The target is a MerR-like DNA binding protein from Sulfitobacter mediterraneus.

Target sequence: MLPHEQTYPSKEVAKATGVTAKFIQNCASRKLITGYESGEGKGRQREFTWENLMQIRLAASLIEIGVKTPADAFRAAVMFTHIGHDKNPGLGTPARKSAYPSHYREGDTYLFVAGDKHKVRIEPKASGEMYQLQQSLGRPKGYIALNVSKAFQSVCDNMDWKASDVLDAVYEGIDS

Starting minibinder sequence: MEEVIEKIFKSKEMQDFLEATEKKPSPLYEDMKKEFVDIYKRIKDKAKKGEITEKQVRESFKSFFNNFGRFKKFVEKNQ

Modelled complex:
């Protein structure tokens, strides 16, 4: 059963992400978690999708490294968690399934945040693209770079999943 | 090259994209419009350098519109 084929109670989300159950509850109550329905039933346990879990993990990381507004952190994470893309040979972009990094053969996946620019980028092994990245971000005074492949790895480690096996299964039959 | 891009801007997919993002403004739709602008700029840069074919330009925009279609379904499902 793949991560996106199941739901997670708050306790499992806290285990997977390393954030407190209180943080999860606060974010859910404040309607920060995209696509989460919090009014399903009185006294019911909260159930989160894989996308919700990864959004919480990434938003927490963005807050830790300096994004001051939780709403901005959760919004920035959506470009990773709820949007994927097909392989784009013209732009040299590997395929990426929503809420997963690209397959590990493509290198690490990064989320870059500069003001109102929220970009997910694969970090190429060859680093010749800094100029193009800065143009894509609107030539900012600075930006945050979050290694979402490492965030995914940490979630897998906490869940006793082998991240490479998960990615092999997720990308099975996908030309990336 | 300019004709290929002009056809893309006149396409049904482009019209659907603009209609959806303008009819129901949201921060998430603004993010997708910024993503489109970024893809367009990157394609123009590659075309100026002779690094992209007309077929690859069509494929790149098709990829974007497919991604937007999945995103739109998400937004509509989770309002």
């Amino acid at each position: 059963m793949l991560p996106h084929e199941q739901t997670y109670p708050s306790k499992e989300v806290a285990k997977a992400t390393g954030v407190t159950a209180k943080f999860i509850q606060n974010c859910a109550s404040r309607k920060l978690i995209t696509g989460y329905e919090s009014g399903e039933g009185k006294g019911r346990q909260r159930e989160f999708t894989w996308e919700n879990l990864m959004q919480i993990r990434l938003a927490a990381s963005l807050i830790e490294i300096g994004v001051k507004t939780p709403a901005d952190a959760f919004r920035a994470a959506v470009m990773f968690t709820h949007i994927g893309h097909d392989k784009n040979p013209g732009l040299g972009t590997p395929a990426r399934k929503s809420a997963y990094p690209s397959h590990y053969r493509e290198g690490d996946t990064y989320l870059f945040v500069a003001g109102d620019k929220h970009k997910v980028r694969i970090e190429p092994k060859a680093s010749g693209e800094m100029y193009q990245l800065q143009q894509s971000l609107g030539r900012p005074k600075g930006y945050i770079a979050l290694n979402v492949s490492k965030a995914f790895q940490s979630v897998c480690d906490n869940m006793d999943w082998k991240a490479s096996d998960v990615l092999d299964a997720v990308y099975e039959g996908i030309d990336s | 090259m300019e004709e290929v891009i002009e056809k893309i801007f006149k396409s049904k997919e482009m019209q659907d994209f603009l209609e959806a993002t303008e009819k129901k403004p949201s921060p998430l739709y603004e993010d997708m419009k910024k993503e489109f602008v970024d893809i367009y700029k990157r394609i123009k840069d590659k075309a100026k350098k002779g690094e992209i074919t007309e077929k690859q330009v069509r494929e790149s925009f098709k990829s974007f519109f497919n991604n937007f279609g999945r995103f739109k379904k998400f937004v509509e499902k989770n309002q």

Every structure and outcome here was computed, and nothing was measured in the lab.

The first round changed the binder's methionine 32 to arginine and isoleucine 52 to glutamate. Met32, in helix 3, had grazed the target's Ile83, while Ile52, in a loop, had rested against the target's Gly90. Predicted binding was weaker, and the starting design remained the current lead. The variant could not be placed reliably on the target. Putting charges beside uncharged surface may have been costly, but neither mutation could be blamed individually.

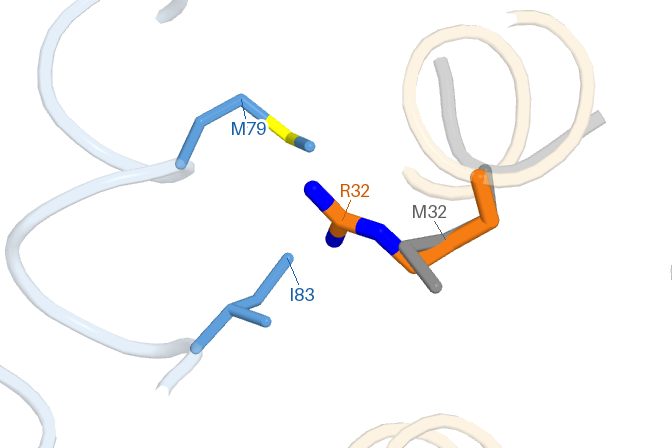
Methionine 32 to arginine, overlaid on the earlier design's pose near the target's Met79 and Ile83, with the old side chain gray, the new one orange and target residues blue. The close-ups each come from a single predicted structure, whose polar contacts are dashed; the text follows the consensus of the predictions, so the two can differ.

Next came glutamine 56 to lysine in helix 4, where the glutamine had leaned on the target's Gly90. Predicted binding was essentially unchanged, and the mutation was not kept. Lysine touched the same glycine, suggesting that either long side chain could cover it. New contacts from the binder's Glu59 and Ser60 to the same target loop brought no evident benefit.

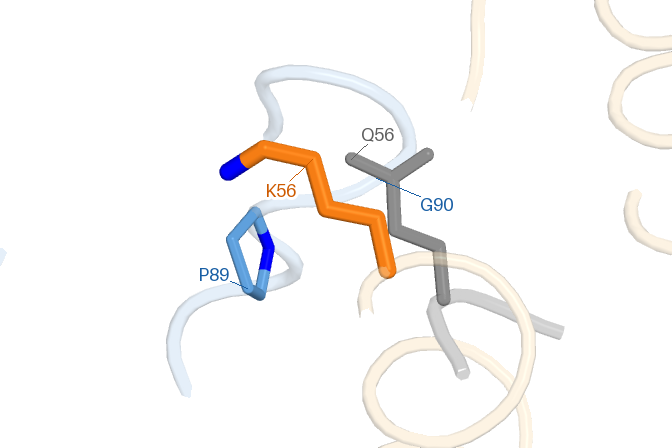
Glutamine 56 to lysine, with the target's Pro89 and Gly90.

Round three paired proline 27 to glutamate with arginine 42 to glutamine, both in helix 3. Pro27 had lain against the target's Arg75, and Arg42 against its Leu91, close to the like-charged Arg121. The pair was computed to be neutral and was set aside. Glu27 formed a salt bridge with Arg75 and Gln42 still met Leu91, but the binder's Asp38 lost its salt bridge to Arg121. The gains and losses may have canceled.

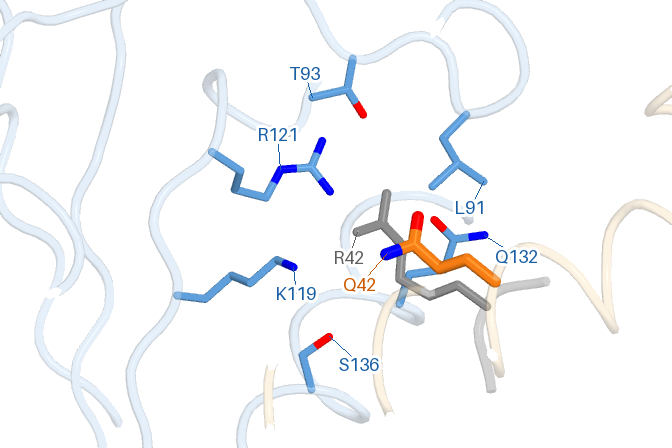
Arginine 42 to glutamine, with the target's Leu91, Thr93, Lys119, Arg121, Gln132 and Ser136.

In round four, lysine 46 to leucine accompanied arginine 70 to glutamate. Lys46, in helix 3, had stretched across the target's Gly90 and Leu91, and Arg70, in helix 4, had made a salt bridge with the target's Asp86. These mutations were predicted to destabilize the complex and were dropped. No dependable binding pose emerged. Glutamate could have turned the attraction to Asp86 into repulsion, though the shorter, uncharged leucine might also have contributed.

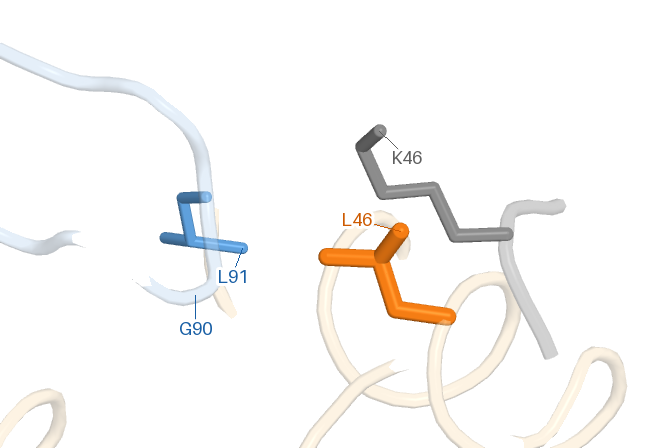
Lysine 46 to leucine, with the target's Gly90 and Leu91.

Round five changed phenylalanine 71 to methionine, at a helix 4 position that had sat against the target's Ile83. It made little difference to predicted binding, so the current lead stood. Methionine preserved the hydrophobic contact, which suggested that Ile83 did not need an aromatic partner.

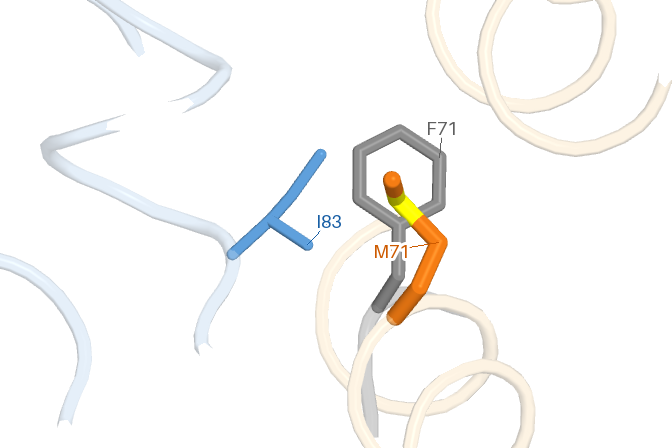
Phenylalanine 71 to methionine, with the target's Ile83.

The sixth round took isoleucine 52 to alanine, shortening the loop side chain that had touched the target's Gly90. The mutation was computed to be neither favorable nor unfavorable and was not retained. Alanine had no consistent contact with the target, while the binder's Ile43 settled against the target's Leu91. The Ile52 contact thus seemed dispensable, so its loss alone probably did not explain round one.

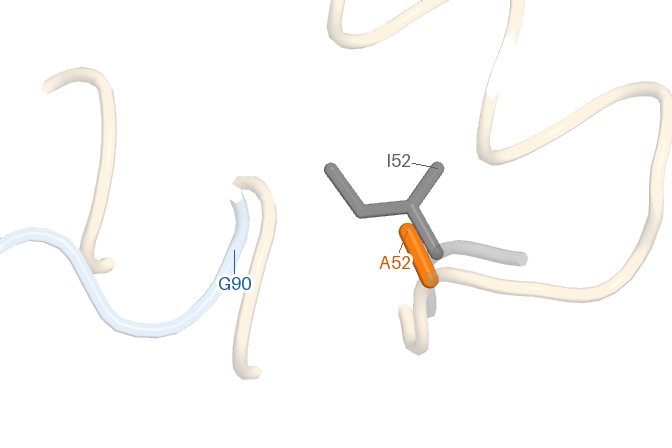
Isoleucine 52 to alanine, with the target's Gly90.

Asparagine 67 to leucine followed, in helix 4, where the asparagine had nestled against the target's His85. Predicted binding stayed about level, leaving the current lead in place. Leucine turned to the target's Ile83 instead, a natural hydrophobic partner, and the binder's Leu28 lost touch with the target's Val78. This looked like an even exchange of contacts.

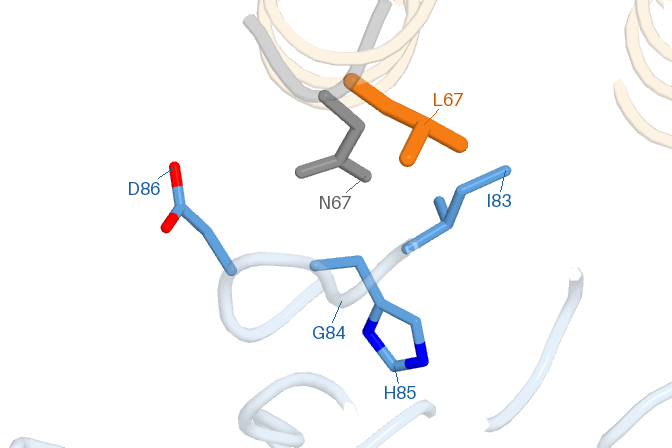
Asparagine 67 to leucine, with the target's Ile83, Gly84, His85 and Asp86.

Round eight combined arginine 42 to glutamine with isoleucine 43 to valine. Arg42 had contacted the target's Leu91 near its Arg121, and Ile43, next along helix 3, had only brushed Leu91. Predicted binding was stronger, and this variant became the current lead. Gln42 made light contact with the target's Leu91, Lys119, Gln132 and Ser136, and Val43 still skimmed Leu91. Removing a positive charge beside Arg121 plausibly eased repulsion. However, the same glutamine had brought no net gain alongside Glu27, and valine was never tried alone, so the credit belonged to the pair.

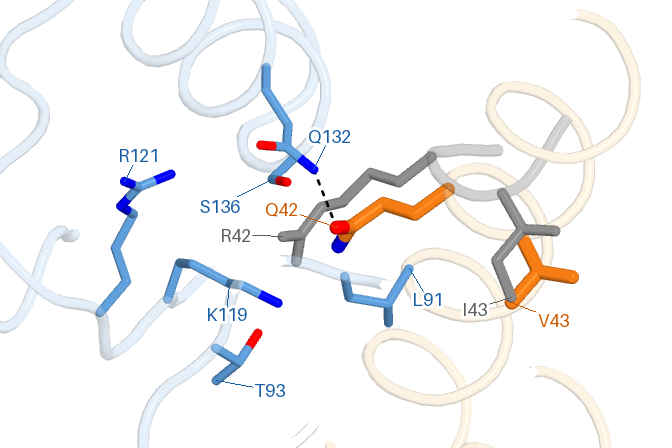
Arginine 42 to glutamine and isoleucine 43 to valine, with the target's Leu91, Thr93, Lys119, Arg121, Gln132 and Ser136.

On that background, round nine changed aspartate 38 to glutamine. This helix 3 aspartate had formed a salt bridge with the target's Lys119 and a hydrogen bond with its Ser136. The mutation was computed to be strongly unfavorable and was discarded. Glutamine still lay against Ser136 but made neither polar interaction, and the backbone of the binder's Pro27 lost a hydrogen bond to the target's Arg75. A short, negatively charged side chain appeared to matter greatly at this positive patch.

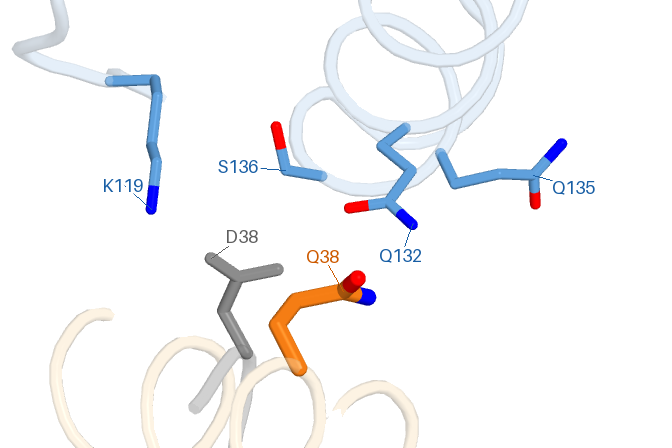
Aspartate 38 to glutamine, with the target's Lys119, Gln132, Gln135 and Ser136.

The tenth round introduced glutamate 30 to lysine and glutamate 51 to tyrosine. Glu30, in helix 3, had been in marginal contact with the target's Arg75, whereas Glu51, in a loop, had no regular partner on the target. Together they were predicted to destabilize the complex, and neither was kept. Lys30 only just reached the target's Asp116, the binder's Lys34 lost its salt bridge to that residue, and Tyr51 stayed clear of the interface. Extra positive charge near Arg75 may have hurt, although an indirect effect of the tyrosine remained possible.

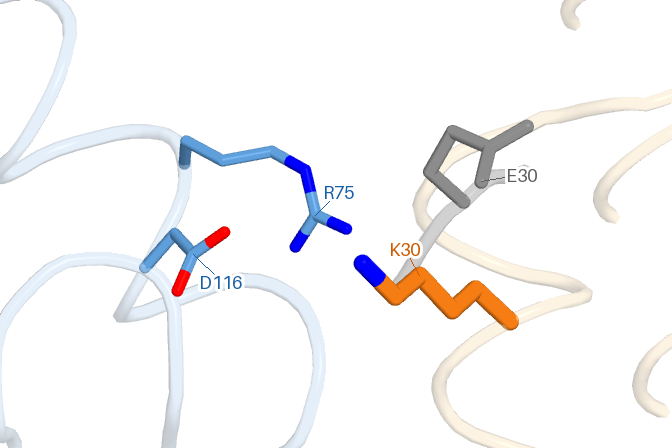
Glutamate 30 to lysine, with the target's Arg75 and Asp116.

Round eleven joined lysine 46 to leucine with phenylalanine 71 to glutamine. The lysine had covered the target's Gly90 and Leu91, and the phenylalanine its Ile83. Predicted binding was much weaker, so the current lead was retained. The variant's position on the target was too uncertain to read contacts from. A polar amide would be a poor match for Ile83, but Leu46 had also been present in round four, leaving both mutations under suspicion.

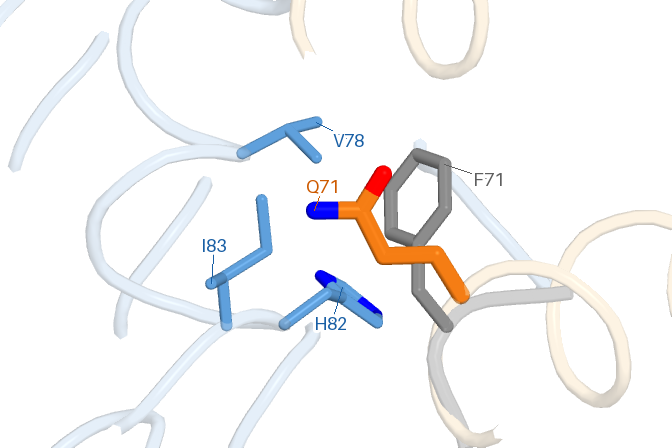
Phenylalanine 71 to glutamine, overlaid on the earlier design's pose, with the target's Val78, His82 and Ile83.

In round twelve, the mutations were lysine 34 to aspartate and phenylalanine 71 to alanine. Lys34, in helix 3, had made a salt bridge and a backbone hydrogen bond with the target's Asp116 while sitting near its positive Arg75. Phe71 had rested on the target's Ile83. The combination was computed to be favorable and became the current lead. Asp34 paired with the target's Lys117, and the binder's Asp38 regained its salt bridge to the target's Arg121. Ala71 made only slight contact with Ile83, which the binder's Leu28 now also reached. The acid probably suited this largely basic surface, and alanine may have made room for closer packing, but their contributions were not separated.

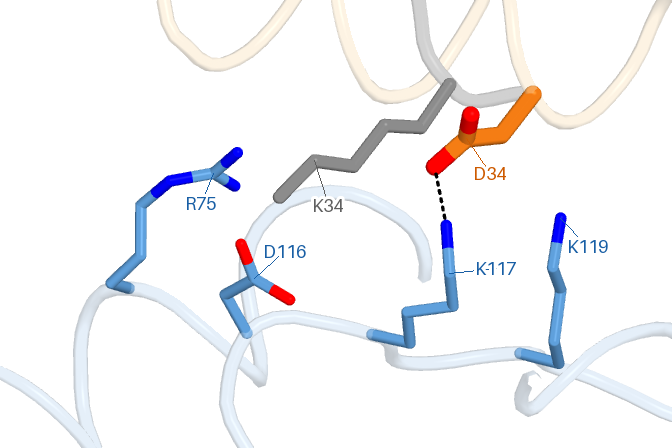
Lysine 34 to aspartate, with the target's Arg75, Asp116, Lys117 and Lys119.

Round thirteen altered helix 4 with asparagine 67 to glutamate and arginine 70 to leucine. Asn67 had touched the target's His85 and hydrogen-bonded to the backbone of its Asp86, whose side chain formed a salt bridge with Arg70. Predicted binding weakened, and the pair was left behind. Glu67 lay against the target's Ile83 and His85, Leu70 grazed its Ile83 and Gly84, and both links to Asp86 were gone. Since position 67 had earlier tolerated leucine, the likelier causes were the lost salt bridge or the new negative charge near Asp86.

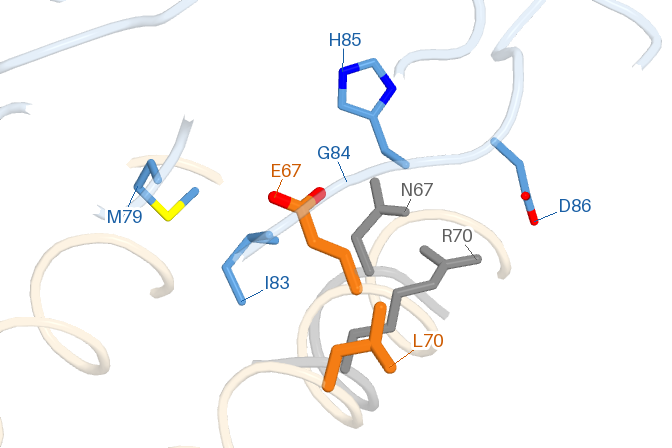
Asparagine 67 to glutamate and arginine 70 to leucine, with the target's Met79, Ile83, Gly84, His85 and Asp86.

Serine 63 to histidine and phenylalanine 74 to asparagine came next, also in helix 4. Ser63 had hydrogen-bonded to the backbone of the target's Asp86 and Lys87 and tucked against Asn88, while Phe74 had lain on the target's Thr34 and His82. The pair was predicted to destabilize the complex severely and was not carried forward. His63 touched the loop only loosely, and the binder's Asn66 lost its hydrogen bond to Asp86. Asn74 bonded to the His82 backbone but gave up the ring's packing. Histidine may have been too bulky, asparagine too small and polar, or both.

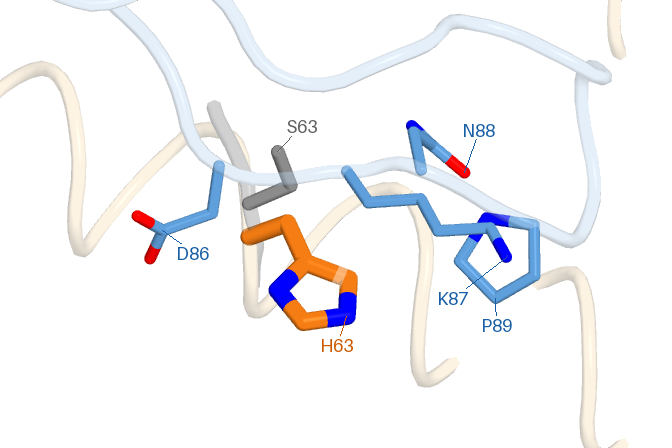
Serine 63 to histidine, with the target's Asp86, Lys87, Asn88 and Pro89.

Round fifteen changed isoleucine 5 to phenylalanine in helix 1, where the isoleucine had made no lasting contact with the target. The mutation was predicted to stabilize the complex, giving a new current lead. Phe5 stayed away from the target too. Elsewhere, the binder's Val43 closed in on the target's Leu91, Ser60 hydrogen-bonded to the backbone of the target's Gly90, and Gln56 lost contact with that glycine. Altered packing within the binder might have been responsible, but the contacts offered no direct explanation.

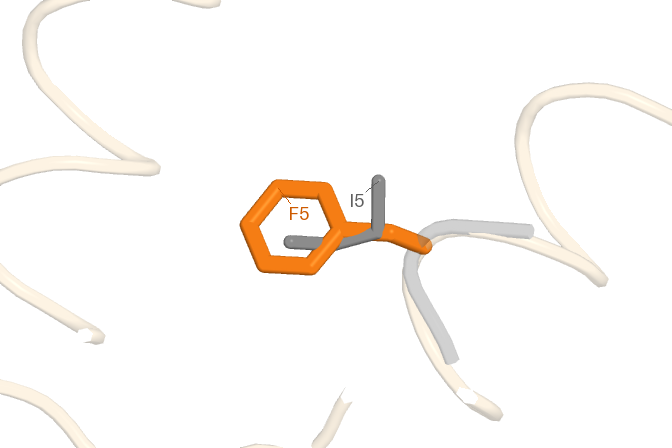
Isoleucine 5 to phenylalanine, with no target residue close enough to be drawn.

That design was the best overall, with a confidently modelled interface and far stronger predicted binding than the start. It carried Phe5, Asp34, Gln42, Val43 and Ala71.

Final sequence: MEEVFEKIFKSKEMQDFLEATEKKPSPLYEDMKDEFVDIYKQVKDKAKKGEITEKQVRESFKSFFNNFGRAKKFVEKNQ

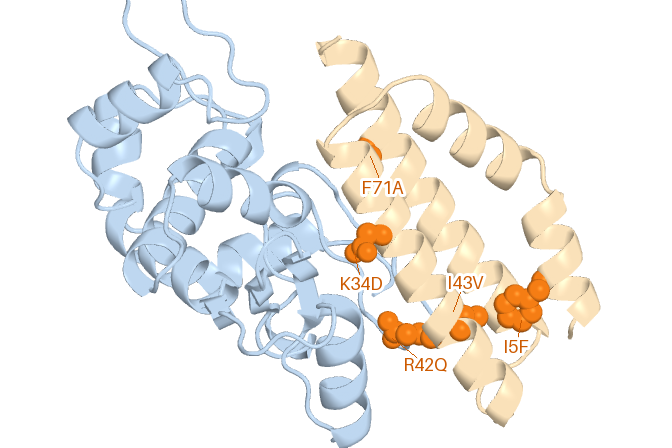
The final complex, with the target pale blue, the binder pale orange and side chains that differ from the start shown as orange spheres.

Against this target, the predictions favored an acidic face on helix 3, with the binder's Asp31, Asp34, Glu35 and Asp38 meeting the target's Arg75, Lys117, Lys119 and Arg121. Asp38 had the clearest support, because replacing it alone was computed to be very costly. Neutral Gln42 sat beside this patch, and together with Ile39, Val43 and Lys46 it covered the target's Leu91.

On helix 4, they favored small polar side chains at 60 and 63 to bond with the target's loop from Asp86 to Gly90, arginine at 70 for Asp86, and an aromatic ring at 74 against the target's Thr34 and His82. Position 71 accepted nonpolar side chains of quite different sizes beside the target's Ile83, and positions 52, 56 and 67 each tolerated a substitution.

Besides neutralizing Asp38, the predictions argued against positive charge at 30 or 32, leucine at 46, losing Arg70, a polar residue at 71, bulk at 63 and losing the ring at 74. Those cautions were less certain, since each came from mutations made in pairs.